Shaping a nanobody against acylphosphatase

A tryptophan on one of its strands is the most distinctive residue of this site on acylphosphatase. Beside it runs a helix carrying glutamates, lysines and a small hydrophobic patch. The binder is a nanobody, numbered sequentially rather than by an antibody scheme. All structures and effects on binding here are computed, not measured.

The target sequence is: MLLIINRLTYQQKTSTMKRLHIYVSGIVQGVFFRQSTLTKAKEFGIYGWVKNLRDGGVEIVCEGDEESLKKMAIWCKKGPDGAFVSGIDVQWEDFKNEFKKFQINY

The starting nanobody is: QVQLVQSGGGLVQAGGSLRLSCAASVRIDSDFIMGWYRQAPGKQRELVADILGDDITAYADSGKGRFTISRDNAKNTVYLQMNRLKPEDTAVYYCHARIFGGEDVSAWGQGTQVTVSS

Co-folded model of the target and the binder:
């Protein structure tokens, strides 16, 4: 019984693997946004990358289960202490299974 | 227990518009994640759009630029405005709500058929 329930739960979780693309604007560079995003990605168990953009914004691409990705987007709207997020753009994309870790890109 | 009642939908020609509504039986606040899913015959149910937290909207590629999700907390209602409809948008559309956090409490609306004729 328990193994059957675990298989059904596992199948449901794998069917919700998604990809999220996030753009954050505001006072979001120089406030440890990228390092905080890395910490949150590890906490949520999602993979991808985060980088600073030339326009002063931050870009995140991440893959994982749908619930964890939603948590990341919610956190990004607030950001770390010291950040001021003036805008956020969130896009669901097709899952590509592209990432094996979460990293900071430069 | 959350109950969701959907309205809207129907038959429309390609290029047309429809607005779907989903009214919740309880007050909707930032603890709820509300979304729209659709299921075409022979396909898996897929996310179309949802609202995360207070006002973060997220869209799947299939309806981006054509669909708009919105939320009216005073009316406990979530809307999906669908513009420039295509035959491939034909599906049963479902509203979904759940409470973010601890125990997973979720509800589905009854489903609304949207049929787009060419």

At the outset, the binder's CDR loops cover the target helix from Glu66 to Lys77, while CDR2 and nearby framework residues meet the target strand around Trp92. Every mutation is in the binder, and each mutant is built on and compared with the incumbent, the best design so far.

Predicted affinity following p.Leu52Ile, in CDR2, turns out about the same. The pose shifts, but isoleucine rests against target Lys70 and Ile74 just as leucine does, so the two isomers seem to do the same job. The starting design remains the incumbent.

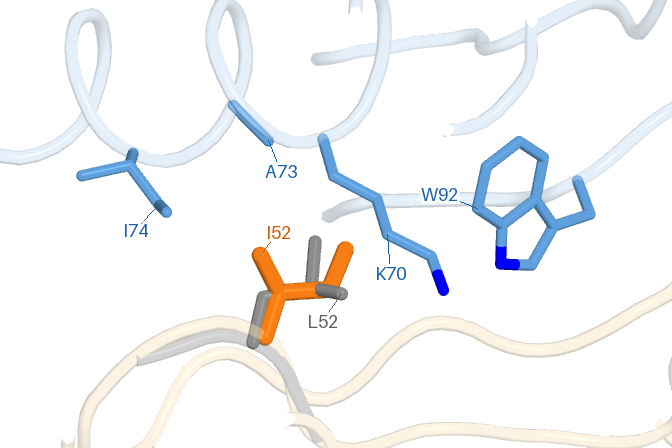
Here p.Leu52Ile is shown near target Lys70 and Ile74, with the old side chain gray, the new one orange and target residues blue. In every panel, a dashed line is a polar contact in that particular model; a bond that most other predictions lack is treated as absent in the text.

Placed in the incumbent, the CDR3 mutation p.Arg98His shifts predicted binding unfavorably. Arginine lies along target Glu67 and Lys70 and forms a salt bridge with the glutamate. The mutant has no reliable placement, perhaps because the shorter, mostly neutral histidine gives up that bridge without supplying a substitute.

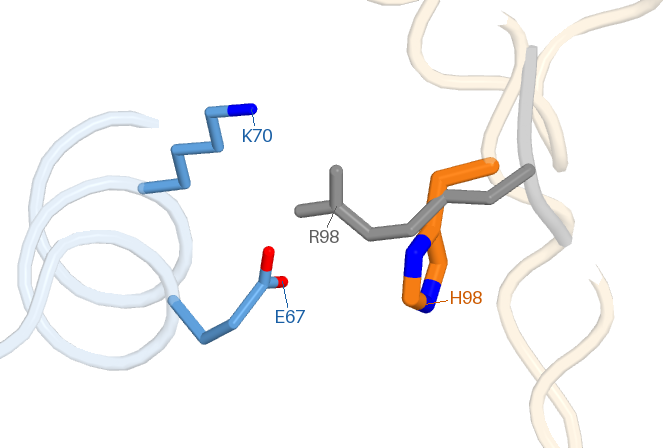
The p.Arg98His mutation appears with target Glu67 and Lys70.

For p.Asp50Arg, p.Leu52Ile and p.Ala58Leu together, all in CDR2, the computed effect is unfavorable. No dependable pose emerges. Reversing the charge at position 50 removes a salt bridge to target Lys70, and leucine may crowd the spot where alanine meets target Val90 and Trp92. Either could be responsible.

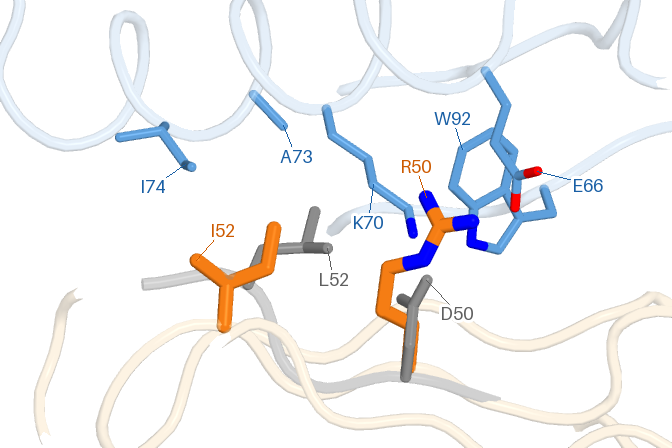
The p.Leu52Ile and p.Asp50Arg mutations are drawn near target Glu66, Lys70 and Ile74.

Modelled affinity after p.Ala58Phe alone comes out lower. Alanine's methyl group sits against target Val90 and Trp92, whereas the mutant cannot be positioned with confidence. A hydrophobic contact does not always have room for a bigger group, and this one probably does not.

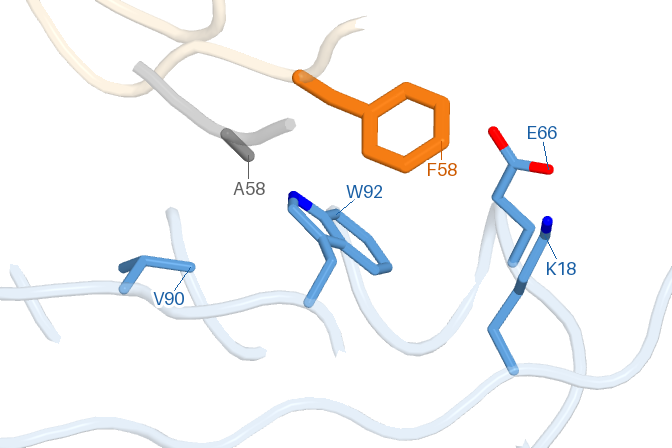
This view shows p.Ala58Phe beside target Val90 and Trp92.

Introducing p.Leu52Asn, p.Asp55Gly and p.Ile56Phe into CDR2 weakens predicted binding. The original residues supply a nonpolar contact with target Lys70 and Ile74, a salt bridge to target Lys77, and packing against that same lysine. The pose becomes uncertain, and the blame cannot be divided among the three.

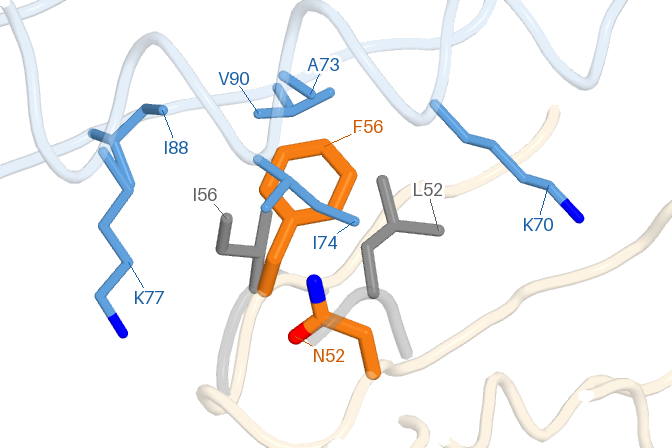
The p.Ile56Phe and p.Leu52Asn mutations are shown with target Lys70, Ile74 and Lys77.

The expected effect of p.Gly53Glu, also in CDR2, is unfavorable. Glycine only grazes target Ile74, and the mutant finds no convincing pose. The contacts explain little, though the loop may need glycine's small size or backbone freedom.

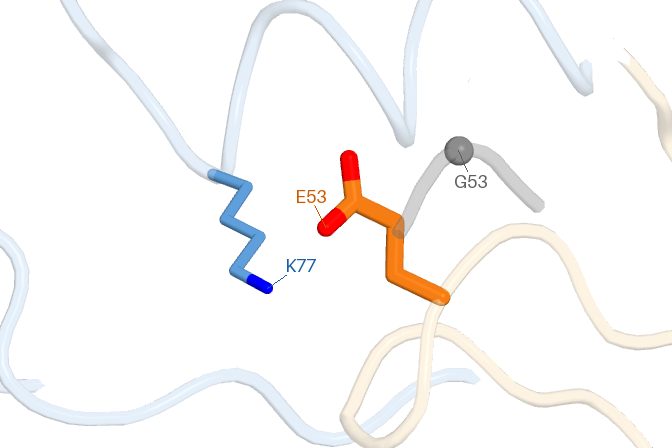
The p.Gly53Glu mutation appears near target Lys77.

With p.Asp50Thr, predicted affinity is lower. Aspartate sits close to the like charge of target Glu66 but forms a salt bridge with target Lys70. Threonine removes both interactions and leaves the complex poorly defined, suggesting that the bridge is worth more than the repulsion costs.

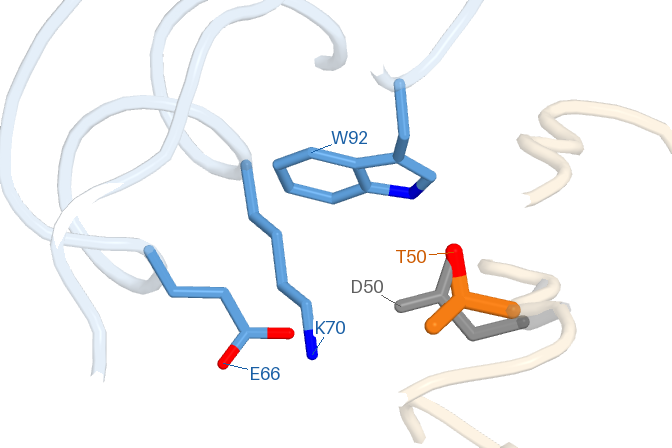
This view shows p.Asp50Thr among target Glu66, Lys70 and Trp92.

Putting p.Arg98Tyr into the incumbent shifts predicted binding favorably. Tyrosine still lies against target Glu67, losing the salt bridge but also the positive charge next to target Lys70. As the pose adjusts, binder Tyr37 gains a hydrogen bond to Lys70 and binder Ile33 reaches target Ile74, while binder Ala58 and Asp61 lose contacts with target Trp92 and Gln91. Charge relief alone is an unlikely explanation, given histidine's result, so tyrosine's shape and polarity probably matter too. This mutant becomes the incumbent.

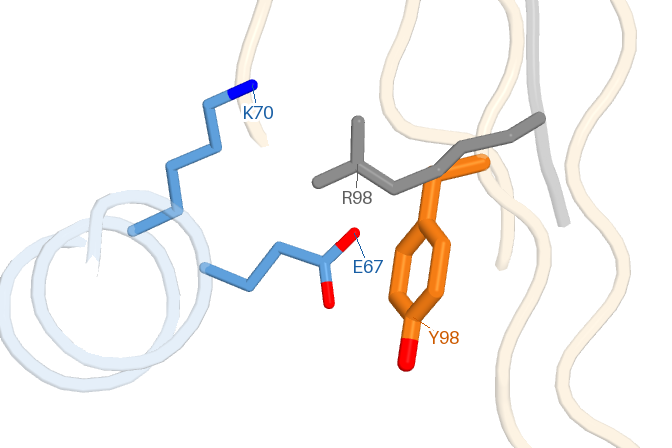
The p.Arg98Tyr mutation is drawn with target Glu67 and Lys70.

For p.Leu52Val, p.Ile56Trp and p.Tyr98Lys combined, the modelled effect is strongly unfavorable. No trustworthy pose remains. Valine shortens a helix contact, tryptophan adds bulk where isoleucine meets target Lys77, Ile88 and Val90, and lysine returns a positive charge near target Lys70. Any of these might contribute.

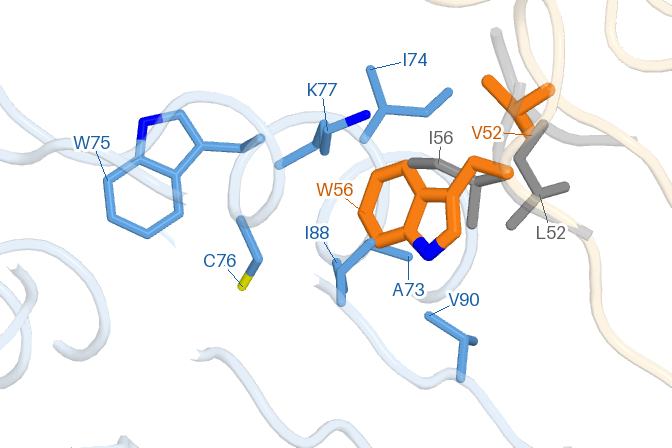
The p.Ile56Trp and p.Leu52Val mutations appear near target Ile74, Lys77, Ile88 and Val90.

Predicted affinity following p.Ile33Leu, in CDR1, turns out much lower. Isoleucine touches target Lys70 and Ile74, but the leucine mutant has no settled placement. Since the two are the same size, shape is the likely cause: leucine branches one carbon farther from the backbone.

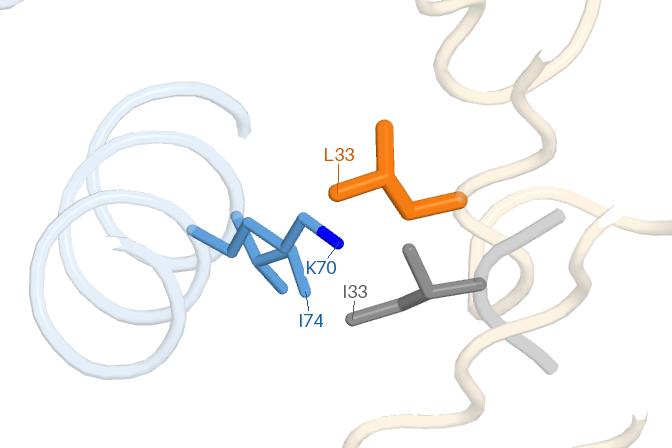
This view shows p.Ile33Leu facing target Lys70 and Ile74.

At the same position, p.Ile33Val improves predicted binding. Valine keeps the contact with target Lys70 and gives up Ile74, while binder Ile56 picks up Ile74 and binder Phe100 reaches Lys70. Valine shares isoleucine's branching next to the backbone, and its smaller size may let neighbors settle closer. The mutation joins Tyr98 in the incumbent.

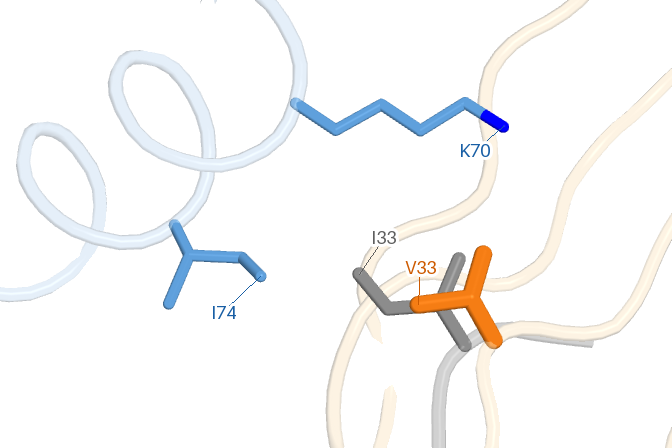
The p.Ile33Val mutation is drawn against target Lys70 and Ile74.

The computed effect of p.Asp50Tyr is strongly unfavorable. The salt bridge to target Lys70 is again removed, and no clear pose is found. With both a small and a large neutral replacement faring poorly, the negative charge looks important.

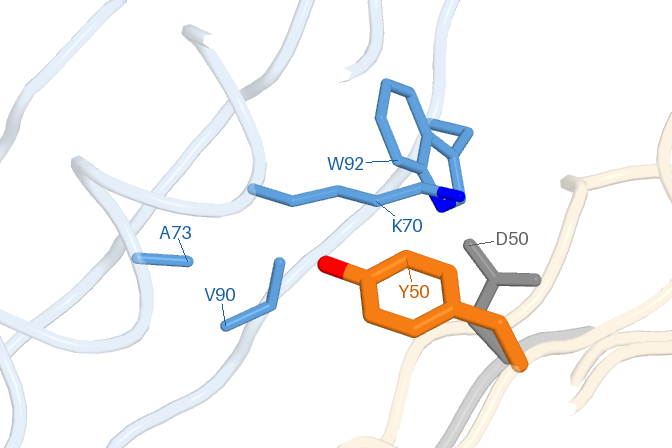
The p.Asp50Tyr mutation appears among target Lys70, Val90 and Trp92.

Modelled affinity after p.Phe100Leu, in CDR3, is essentially unchanged. Phenylalanine spans target Glu67, Lys70, Lys71 and Ile74, and leucine keeps all but Ile74. A nonpolar group lying along the carbon stems of those charged residues appears sufficient, with or without a ring. The incumbent keeps Phe100.

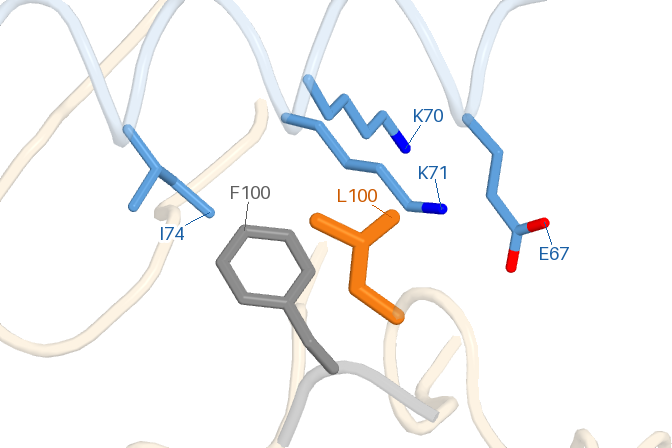
This view shows p.Phe100Leu with target Glu67, Lys70, Lys71 and Ile74.

Adding p.Leu52Lys to the incumbent sharply weakens predicted binding. Leucine's contact with target Lys70 and Ile74 gives way to an unresolved pose. A positive charge plausibly suits neither the neighboring lysine nor the hydrophobic isoleucine.

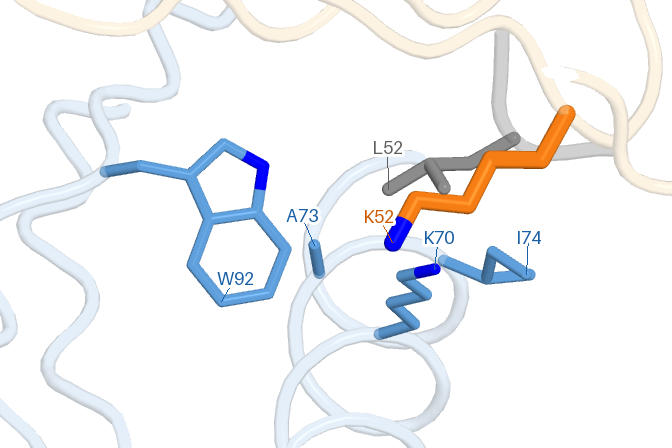
The p.Leu52Lys mutation is shown near target Lys70, Ala73 and Ile74.

For p.Gly101Ser, in CDR3, the expected effect is strongly unfavorable. Glycine makes no consistent contact with the target, so contacts do not explain why the mutant lacks a reliable pose. The loop may depend on a backbone conformation that glycine adopts more easily.

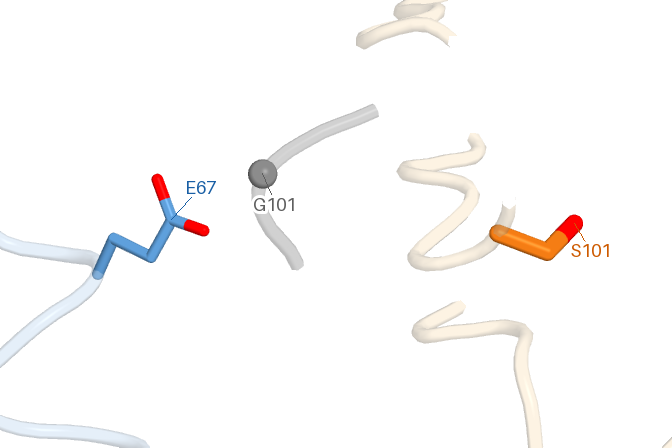
The p.Gly101Ser mutation appears near target Glu67.

Predicted affinity following p.Tyr98Phe turns out lower. In the current incumbent, tyrosine lies against target Glu67 and hydrogen-bonds to target Lys70, whereas phenylalanine merely leans on Lys70. Only the hydroxyl differs, which points to its hydrogen bond as part of tyrosine's value.

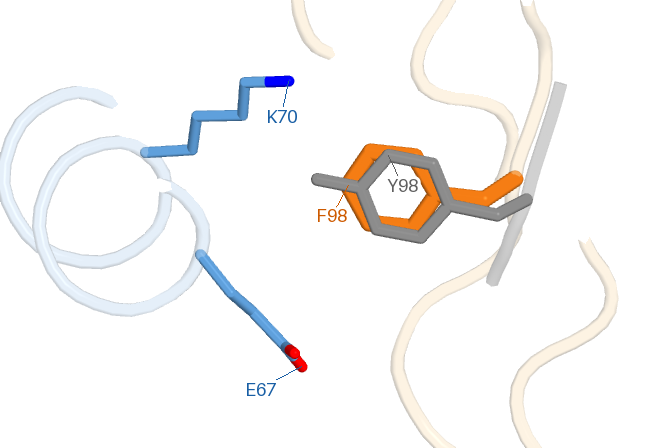
This view shows p.Tyr98Phe beside target Glu67 and Lys70.

Placed together in the incumbent, p.Leu52Trp, p.Ile56Asp and p.Phe100Arg greatly weaken predicted binding. The model cannot place this mutant securely. One nonpolar contact with the helix grows much bulkier and two become charged, including the one at position 56 that touches target Ile74, Lys77 and Val90. Their separate costs are unknown.

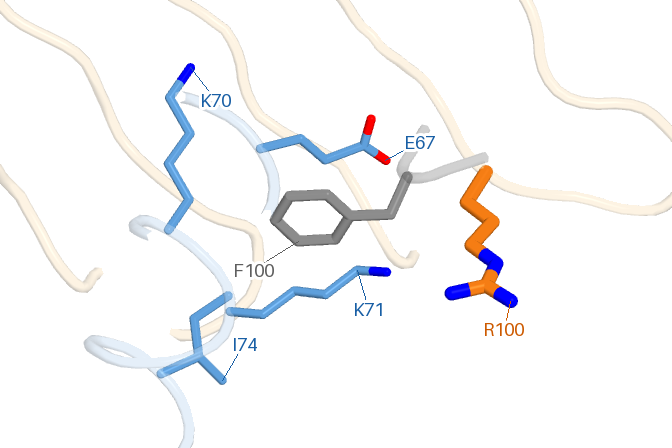
The p.Phe100Arg mutation is drawn with target Glu67, Lys70, Lys71 and Ile74.

The computed effect of p.Phe100Glu is strongly unfavorable. Target Lys70 and Lys71 might seem to invite an acid, but no credible pose results. Glutamate would also approach target Glu67, and it probably cannot replace the nonpolar surface that phenylalanine or leucine provides.

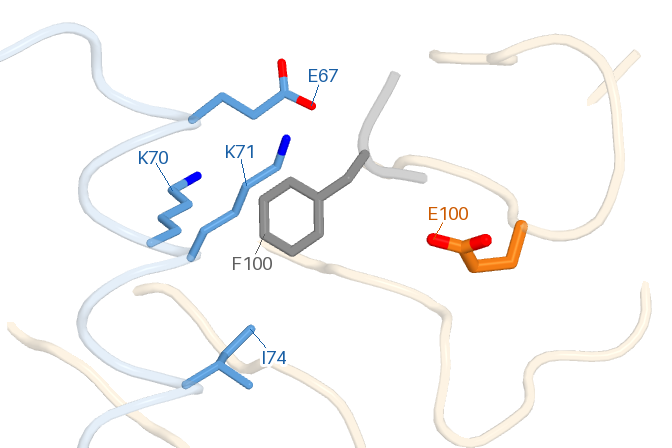
The p.Phe100Glu mutation appears among target Glu67, Lys70, Lys71 and Ile74.

Predicted affinity following p.Leu52Phe, p.Thr57Lys and p.Phe100Leu turns out much higher. Phe52 keeps target Lys70 and Ile74 and adds Ala73, while Leu100 covers just target Glu67 and Lys70. Lys57 in CDR2, like the threonine before it, only brushes target Val90. Binder Tyr59 gains a backbone hydrogen bond with Val90, and binder Tyr37 loses a hydrogen bond to target Glu66. The ring may fill the helix patch better, but only p.Phe100Leu has been tested alone, with a neutral result, so credit belongs to the combination. All three are carried forward.

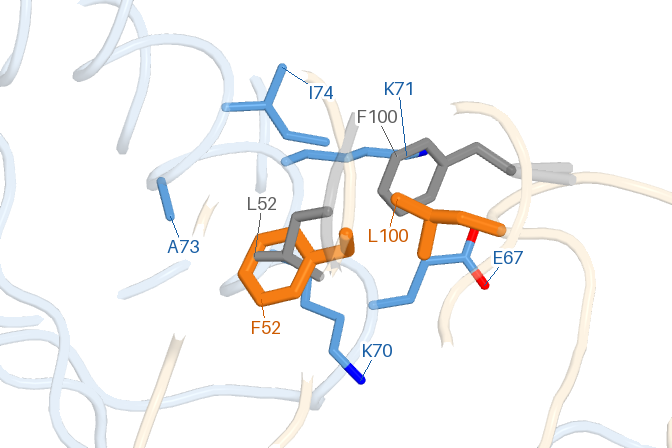
The p.Phe100Leu and p.Leu52Phe mutations are shown with target Glu67, Lys70, Ala73 and Ile74.

That mutant is the best design overall, with a confidently modelled interface and predicted binding far better than at the start. It carries p.Ile33Val, p.Leu52Phe, p.Thr57Lys, p.Arg98Tyr and p.Phe100Leu.

Its sequence is: QVQLVQSGGGLVQAGGSLRLSCAASVRIDSDFVMGWYRQAPGKQRELVADIFGDDIKAYADSGKGRFTISRDNAKNTVYLQMNRLKPEDTAVYYCHAYILGGEDVSAWGQGTQVTVSS

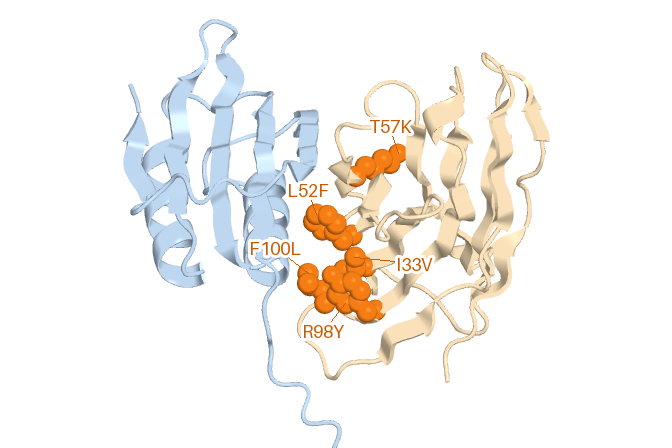
The whole final complex is shown with the target pale blue, the binder pale orange and the side chains that differ from the start as orange spheres.

The predictions favor a binder that surrounds target Lys70, meeting its charge with Asp50 and the hydroxyl of Tyr98, and its carbon stem with nonpolar side chains. These are a small beta-branched residue at 33, preferably valine, a hydrophobic residue at 52, phenylalanine in the best combination, and leucine or phenylalanine at 100. Binder Ile56 links the target's helix and strand. Along that strand, the favored design keeps a small Ala58 against target Val90 and Trp92 and backbone hydrogen bonds from binder Tyr59, supported by framework residues Leu47, Asp61 and Lys64, none of the last four having been varied.

The predictions argue against removing the acid at binder position 50, putting lysine at 52 or glutamate at 100, using leucine at 33, placing a bulky ring at 58, using histidine or phenylalanine at 98, and replacing the glycines at 53 and 101.